Q: The target is a HEAT repeat domain-containing protein from Cyanophyceae, and its site is a helical surface mixing nonpolar and acidic side chains.

The target sequence is: MDKSIKVDSVVGGVLSTGEVGRDIVVNNLAAEEKTTLKEAAAEIKELLDRLSSTYPTTTVEEKANVAAKAIEEIKKKPDSKAKVFKALKAGGKAALIKLTDHPVIDILVSMLESLLKDGK

The starting 71-residue minibinder is: SDIFMIKMILIVGRKVLRKGEVRDAQAIVKAITRDVKALAGDKSPEMKKAVREHKKLQKKVKAAAKAAANN

The predicted pose of the binder on its target:
Amino acid sequence: MDKSIKVDSVVGGVLSTGEVGRDIVVNNLAAEEKTTLKEAAAEIKELLDRLSSTYPTTTVEEKANVAAKAIEEIKKKPDSKAKVFKALKAGGKAALIKLTDHPVIDILVSMLESLLKDGK
Amino acid sequence: SDIFMIKMILIVGRKVLRKGEVRDAQAIVKAITRDVKALAGDKSPEMKKAVREHKKLQKKVKAAAKAAANN
């Protein structure tokens, strides 16, 4: 059963299913917005993967700490900040969460939306 | 900055409380209390606002915990 699942779906089916899901969600956006969204998701995922390899993310407090550290790093890079907020302004929240696919992403997006609402 | 961290963690506390995750909300409030105490000497307007928002959240979490205990 586990062997079948691995072989049949790259179960990472997460990868295959995620790829299809990402394509479906992204297809509702303009071409430039699709590119910005994919770049933002890739940068956030790389950042969150790196932070979560260094800091624990088991509890909600631990996830919140990692998300806050991620925001501090995003703020230091104006190009990254611009991509992320552009994606959120275009209504790409669901796509960003799905494309990043990380245990911390929902918390991070909540923080980012709050910052966007407060005028950054 | 330590005030910035408090502001971000407050967002999480409100989120988990809205989801009805009272134990997580209690843990978040406890963490913020620690941070607020560590910054007790900071009299800036930003810190005063953070303290007010912390007190608001603490009150809501306490009420939610009491309601859950009565059920």
């Amino acid at each position: 059963m586990d062997k079948s699942i691995k072989v049949d779906s790259v179960v990472g089916g997460v990868l295959s299913t995620g790829e299809v899901g990402r394509d479906i969600v992204v297809n509702n956006l303009a071409a430039e917005e699709k590119t910005t969204l994919k770049e933002a998701a890739a940068e956030i995922k790389e950042l969150l993967d790196r932070l979560s390899s260094t800091y624990p993310t088991t509890t909600v407090e631990e996830k919140a700490n990692v998300a806050a550290k991620a925001i501090e790093e995003i703020k230091k890079k104006p190009d990254s900040k611009a991509k992320v907020f552009k994606a959120l302004k275009a209504g790409g929240k669901a796509a960003l969460i799905k494309l990043t696919d990380h245990p911390v992403i929902d918390i991070l997006v909540s923080m980012l939306e709050s910052l966007l609402k407060d005028g950054k | 900055s330590d005030i910035f961290m408090i502001k971000m963690i407050l967002i999480v506390g409100r989120k988990v409380l809205r989801k009805g995750e009272v134990r997580d909300a209690q843990a978040i409030v406890k963490a913020i209390t620690r941070d607020v105490k560590a910054l007790a000497g900071d009299k800036s307007p930003e810190m005063k606002k953070a303290v007010r928002e912390h007190k608001k959240l603490q009150k809501k979490v306490k009420a939610a915990a009491k309601a859950a205990a009565n059920n």

How do they meet?

A: Binder helix 1 lies across the target's Ala64, Ala68, Ile107 and Met111, while helix 2 meets its Val60 and Glu61. All structures and rankings here are predictions, untested by experiment. Each round mutates the best design so far, and only improvements carry forward.

Q: What do the binder mutations I11Y and V16M do?

A: Ile11 rests against the target's Met111 and Ser114, and Val16 grazes its Val60. The pair ranks far worse, with no reliable placement of the binder. Either larger side chain may crowd the interface.

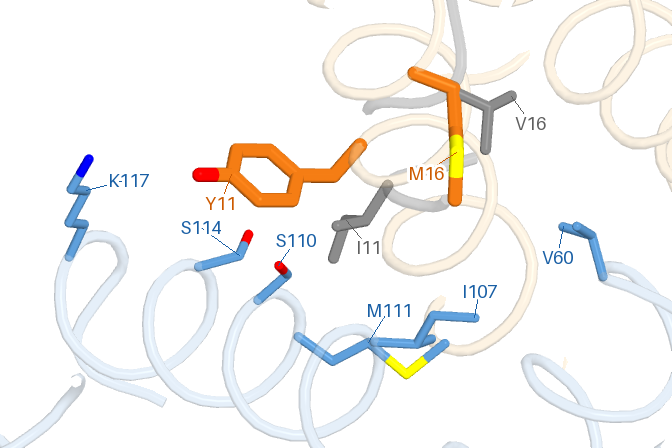
I11Y and V16M, with old side chains gray and new ones orange, beside target Val60, Met111 and Ser114 in blue. These views use one predicted model apiece and draw its polar contacts as dashes; the text counts only contacts that most of the models share.

Q: And M8W with I28N?

A: Met8 nestles among the target's Ala68, Met111 and Leu115, and Ile28 touches its Val60 and Glu61. The calculation strongly disfavors this variant and leaves its position uncertain. Tryptophan may be too bulky, or asparagine too polar to cover a valine.

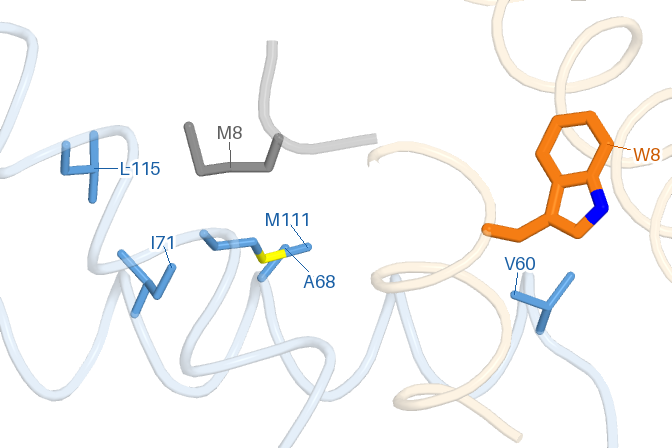
M8W, overlaid on the earlier pose, near target Ala68, Met111 and Leu115.

Q: How about K15R and A31I?

A: Lys15 forms a salt bridge with target Asp106 and a hydrogen bond with Ser110, while Ala31 touches target Glu61. The result ranks far worse, without a dependable complex. Arginine keeps the charge, so its shape or isoleucine's bulk could be responsible.

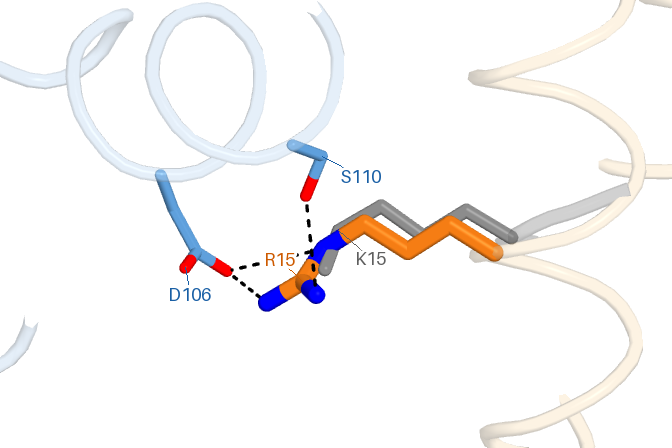
K15R beside target Asp106 and Ser110.

Q: What happens with F4R and M8F?

A: Phe4 leans on the target's Ile71, Glu72 and Lys75, next to the patch that binder Met8 covers. The change is computed to be very unfavorable, and no clear binding mode emerges. Both positions lose their original shape, which may upset the packing.

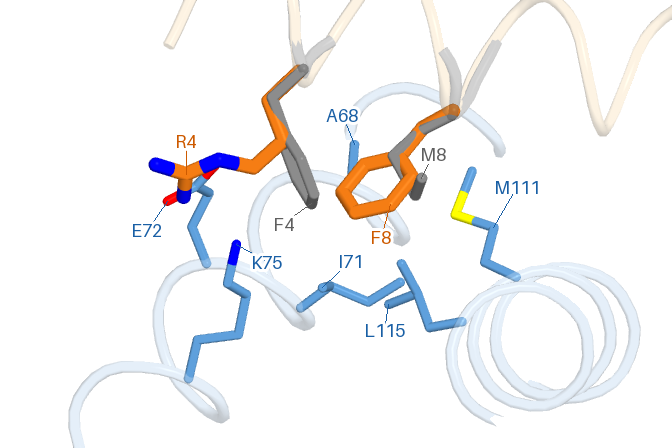
F4R and M8F, overlaid on the earlier pose, near target Ile71, Glu72 and Met111.

Q: What about V12F with D24R?

A: Val12 sits between the target's Ala64 and Ile107, and Asp24 meets its Val60. This round ranks far worse and gives no trustworthy pose. A ring may not fit where valine does, though the charge reversal could also matter.

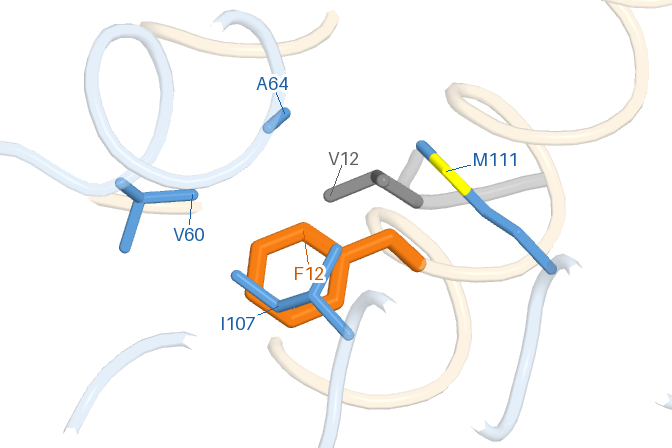
V12F among target Val60, Ala64, Ile107 and Met111.

Q: And F4L with K15Y?

A: These replace the ring against target Ile71 and the charge paired with target Asp106. They are strongly disfavored, leaving the binder's placement unresolved. Either loss might contribute.

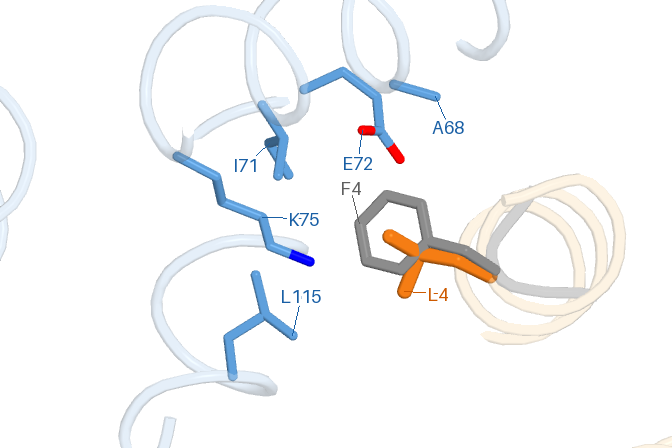
F4L, overlaid on the earlier pose, near target Ile71, Glu72 and Lys75.

Q: Suppose F4L comes with D24H instead?

A: The same ring goes, along with the aspartate against target Val60. Again the design ranks far worse, with no convincing pose. Suspicion falls on the shared F4L, although it is not isolated.

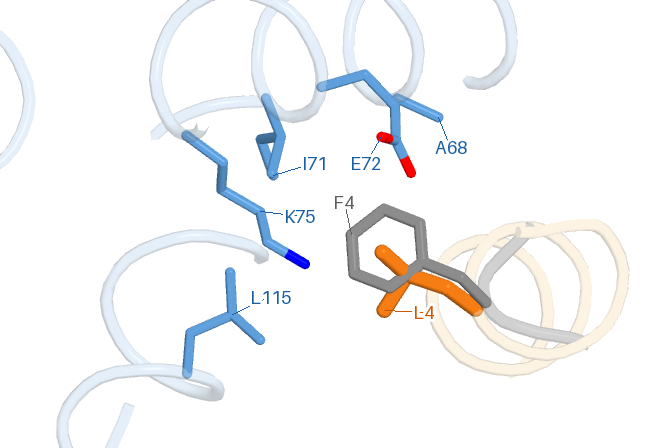
F4L, superimposed on the earlier pose, beside target Ala68, Ile71 and Glu72.

Q: What do D2G and K15H do?

A: Asp2 has no lasting target contact, and Lys15 bonds to the target's Asp106 and Ser110. This pair ranks better and becomes the best design so far. His15 hydrogen-bonds to Asp106 and rests on Ser110, while binder Lys19 takes over the salt bridge. Binder Ile9 loses its packing against target Ala64, as does Ile28 against target Glu61. Giving the aspartate two partners may help, but D2G could contribute too.

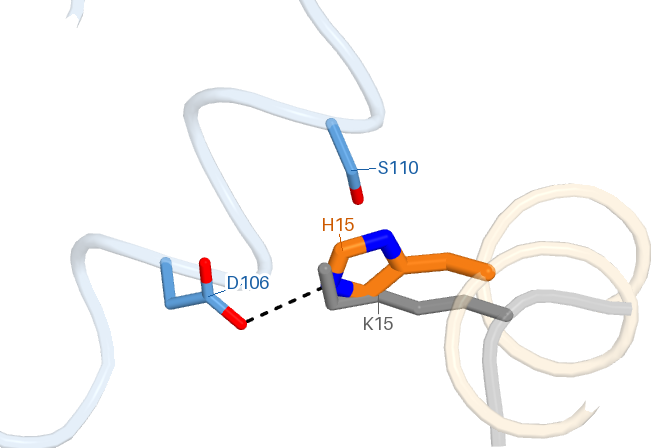
K15H beside target Asp106 and Ser110.

Q: From there, what about H15Y and V22I?

A: His15 holds that hydrogen bond, and Val22 makes no steady contact with the target. The ranking is essentially unchanged, so neither is kept. Tyr15 touches target Ser110 without bonding to Asp106, and binder Ile9 regains target Ala64, perhaps offsetting the loss.

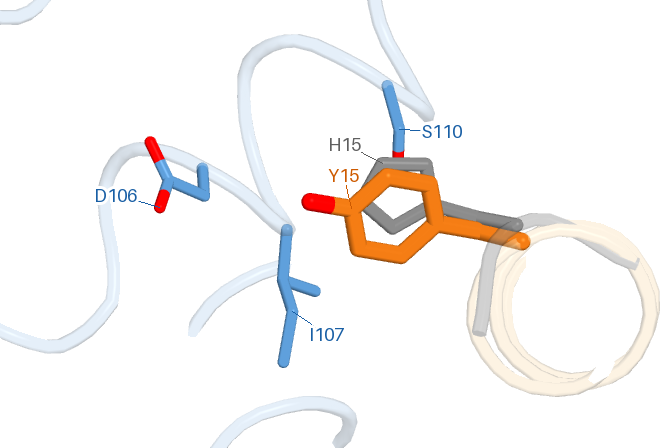
H15Y near target Asp106, Ile107 and Ser110.

Q: How do F4A and M8F fare?

A: Phe4 now touches the target's Ile71 and Glu72, and Met8 still covers its Ala68, Met111 and Leu115. The pair is heavily disfavored and cannot be placed reliably. Alanine removes packing surface, and a rigid ring at position 8 may fit less well than flexible methionine.

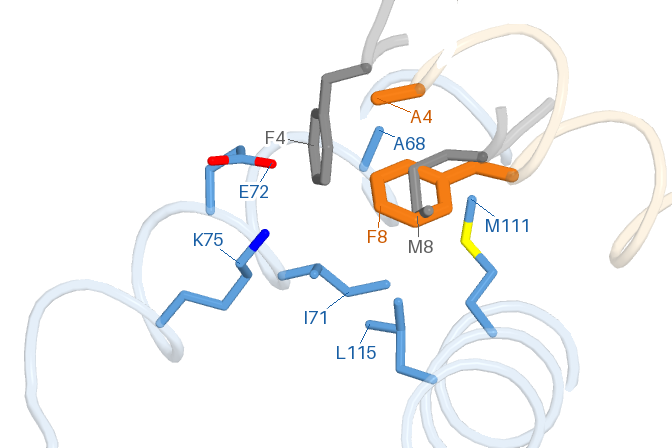
F4A and M8F near target Ile71, Glu72, Met111 and Leu115.

Q: And M5I with A67K?

A: Met5 lies against the target's Asn65 and Ala68, while Ala67, in binder helix 3, has no stable contact. The variant ranks far worse. Ile5 only brushes target Ala68 and Glu72, and Lys67 gains no partner, so the shorter reach of isoleucine is a plausible cause.

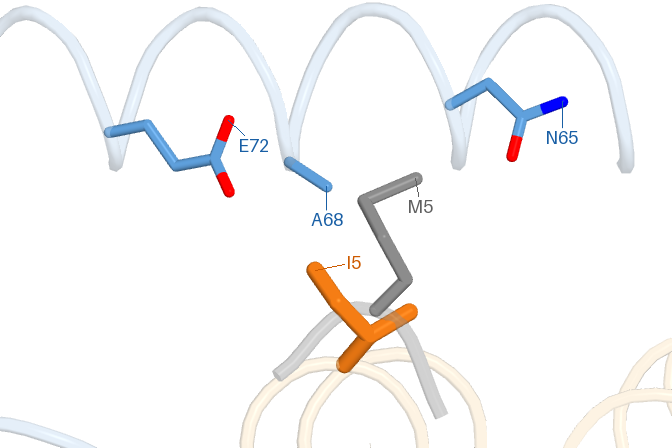
M5I near target Asn65, Ala68 and Glu72.

Q: What comes of K19T and I28W?

A: Lys19 pairs with target Asp106, and Ile28 covers target Val60. The mutations are computed to be highly unfavorable, with no settled pose. The missing charge, the large indole ring or both may be responsible.

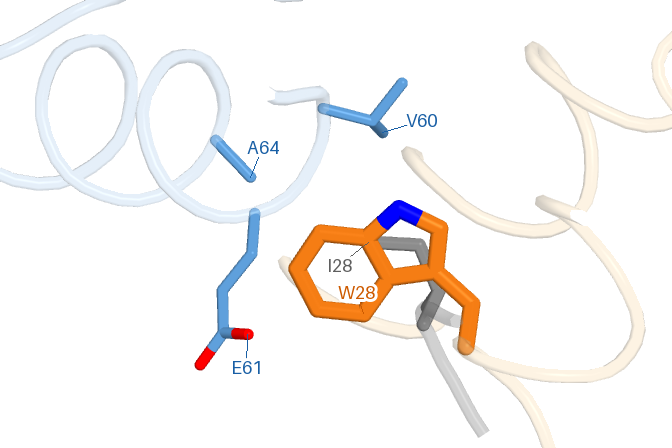
I28W near target Val60, Glu61 and Ala64.

Q: What about H15Y with V16Y?

A: His15 bonds to target Asp106, and Val16 hardly reaches target Val60. This ranks worse. Tyr16 contacts the target's Val60 and Ile107, Tyr15 touches its Ser110, and Ile9 regains its Ala64. However, Asp106 loses both the hydrogen bond and the bridge from binder Lys19, which may outweigh the added packing.

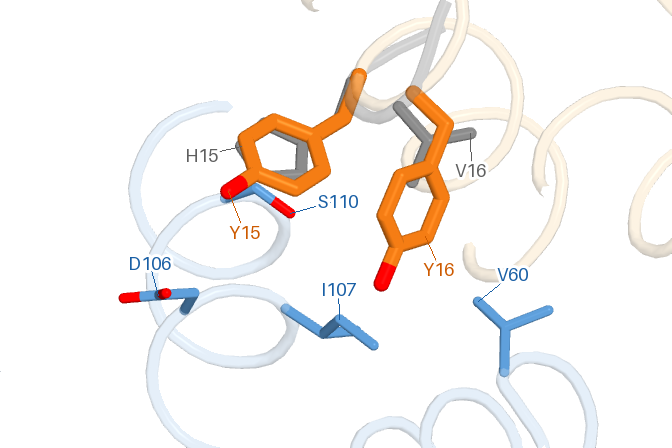
H15Y and V16Y near target Val60, Asp106, Ile107 and Ser110.

Q: And H15Y with I9Y?

A: His15 engages the target's Asp106 and Ser110, while Ile9 merely skims its Ala64 and Asn65. The calculation strongly favors this pair, making it the best design so far. Tyr9 hydrogen-bonds to target Glu61 and Asn65 and lies against Glu61 and Ala64. Tyr15 hydrogen-bonds to target Asp106 and also contacts Ile107 and Ser110. Binder Phe4 and Met8 ease off target Ile71 and Ala68, respectively. Since H15Y brings no gain in its other pairings, Tyr9 probably matters most, with a ring for packing and a hydroxyl for bonding, though the two may cooperate.

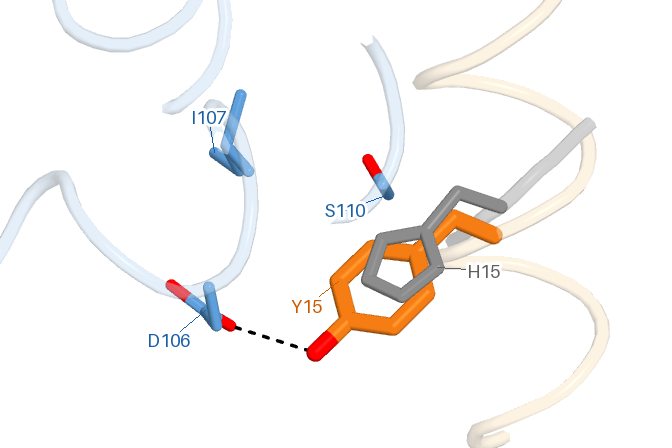
H15Y beside target Asp106, Ile107 and Ser110.

Q: With both tyrosines carried forward, what do Y15K and I28M do?

A: Tyr15 spans the target's Asp106, Ile107 and Ser110, and Ile28 touches its Val60. The variant ranks about level and is not kept. Lys15 makes a salt bridge to target Asp106 and a hydrogen bond to Ser110, while Met28 reaches target Val60 and Glu61. These contacts seem an even trade.

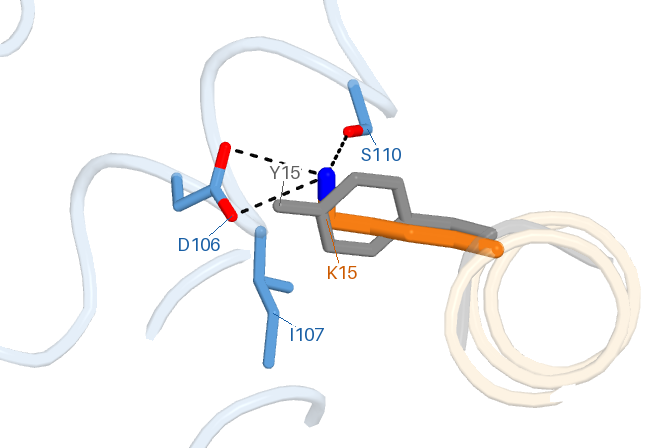
Y15K beside target Asp106, Ile107 and Ser110.

Q: How about F4M and Y9R?

A: Phe4 now only grazes the target, whereas Tyr9 bonds to its Glu61 and Asn65. This round ranks far worse. Met4 makes only glancing contact, and binder Met8 regains target Ala68. Arg9 keeps the bond to target Asn65 but loses Glu61 and Ala64, suggesting that a positive charge cannot replace the ring's fit.

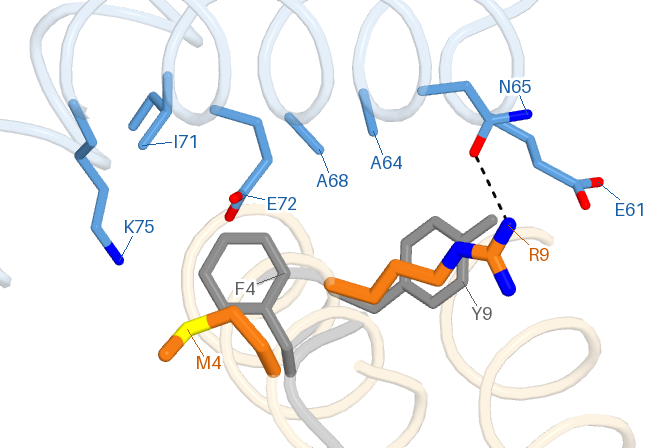
F4M and Y9R near target Glu61, Ala64, Asn65 and Glu72.

Q: And Y9K with Y15K?

A: Tyr9 bonds to the target's Glu61 and Asn65, and Tyr15 to its Asp106. The double lysine is strongly disfavored and yields no reliable complex. Because Y15K is tolerated alongside I28M, losing Tyr9 is the likelier cause.

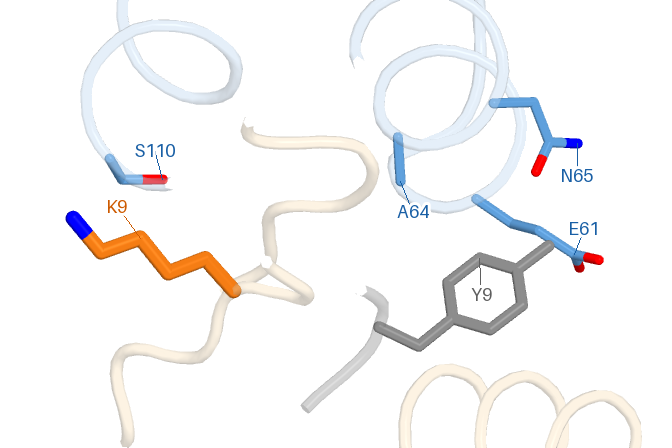
Y9K, overlaid on the earlier pose, near target Glu61, Ala64 and Asn65.

Q: Which design is best overall?

A: The one carrying D2G, I9Y and K15Y relative to the start. It ranks far better than the starting design, and its interface is predicted with confidence.

Its sequence is: SGIFMIKMYLIVGRYVLRKGEVRDAQAIVKAITRDVKALAGDKSPEMKKAVREHKKLQKKVKAAAKAAANN

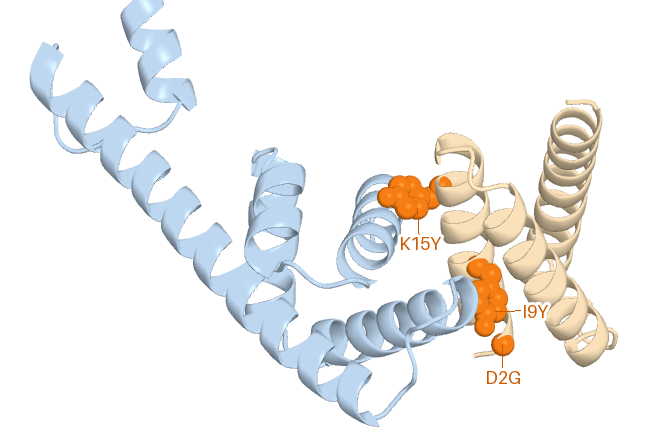
The final complex, with the target pale blue, the binder pale orange and side chains that differ from the start as orange spheres.

Q: So what does this target want from a binder?

A: The predictions favor a nonpolar center flanked by polar bonds. On binder helix 1, Met5, Met8, Ile11 and Val12 cover the target's Ala64, Ala68, Ile107 and Met111. On one side, tyrosine at binder position 9 reaches target Glu61 and Asn65. On the other, target Asp106 pairs with binder Lys19 and a hydrogen-bond donor at position 15, where tyrosine, histidine or lysine can serve, depending on context. Binder helix 2 sets Asp24 and Ile28 against target Val60, and Ala31 and a salt-bridging Arg34 against target Glu61.

The predictions disfavor variants with aromatic rings at binder positions 8, 11 or 12, isoleucine at 5, positive charges at 9, or asparagine or tryptophan at 28. Every variant replacing Phe4, Val16, Lys19 or Asp24 also ranks lower. Since all mutations come in pairs, these preferences for single positions remain inferences.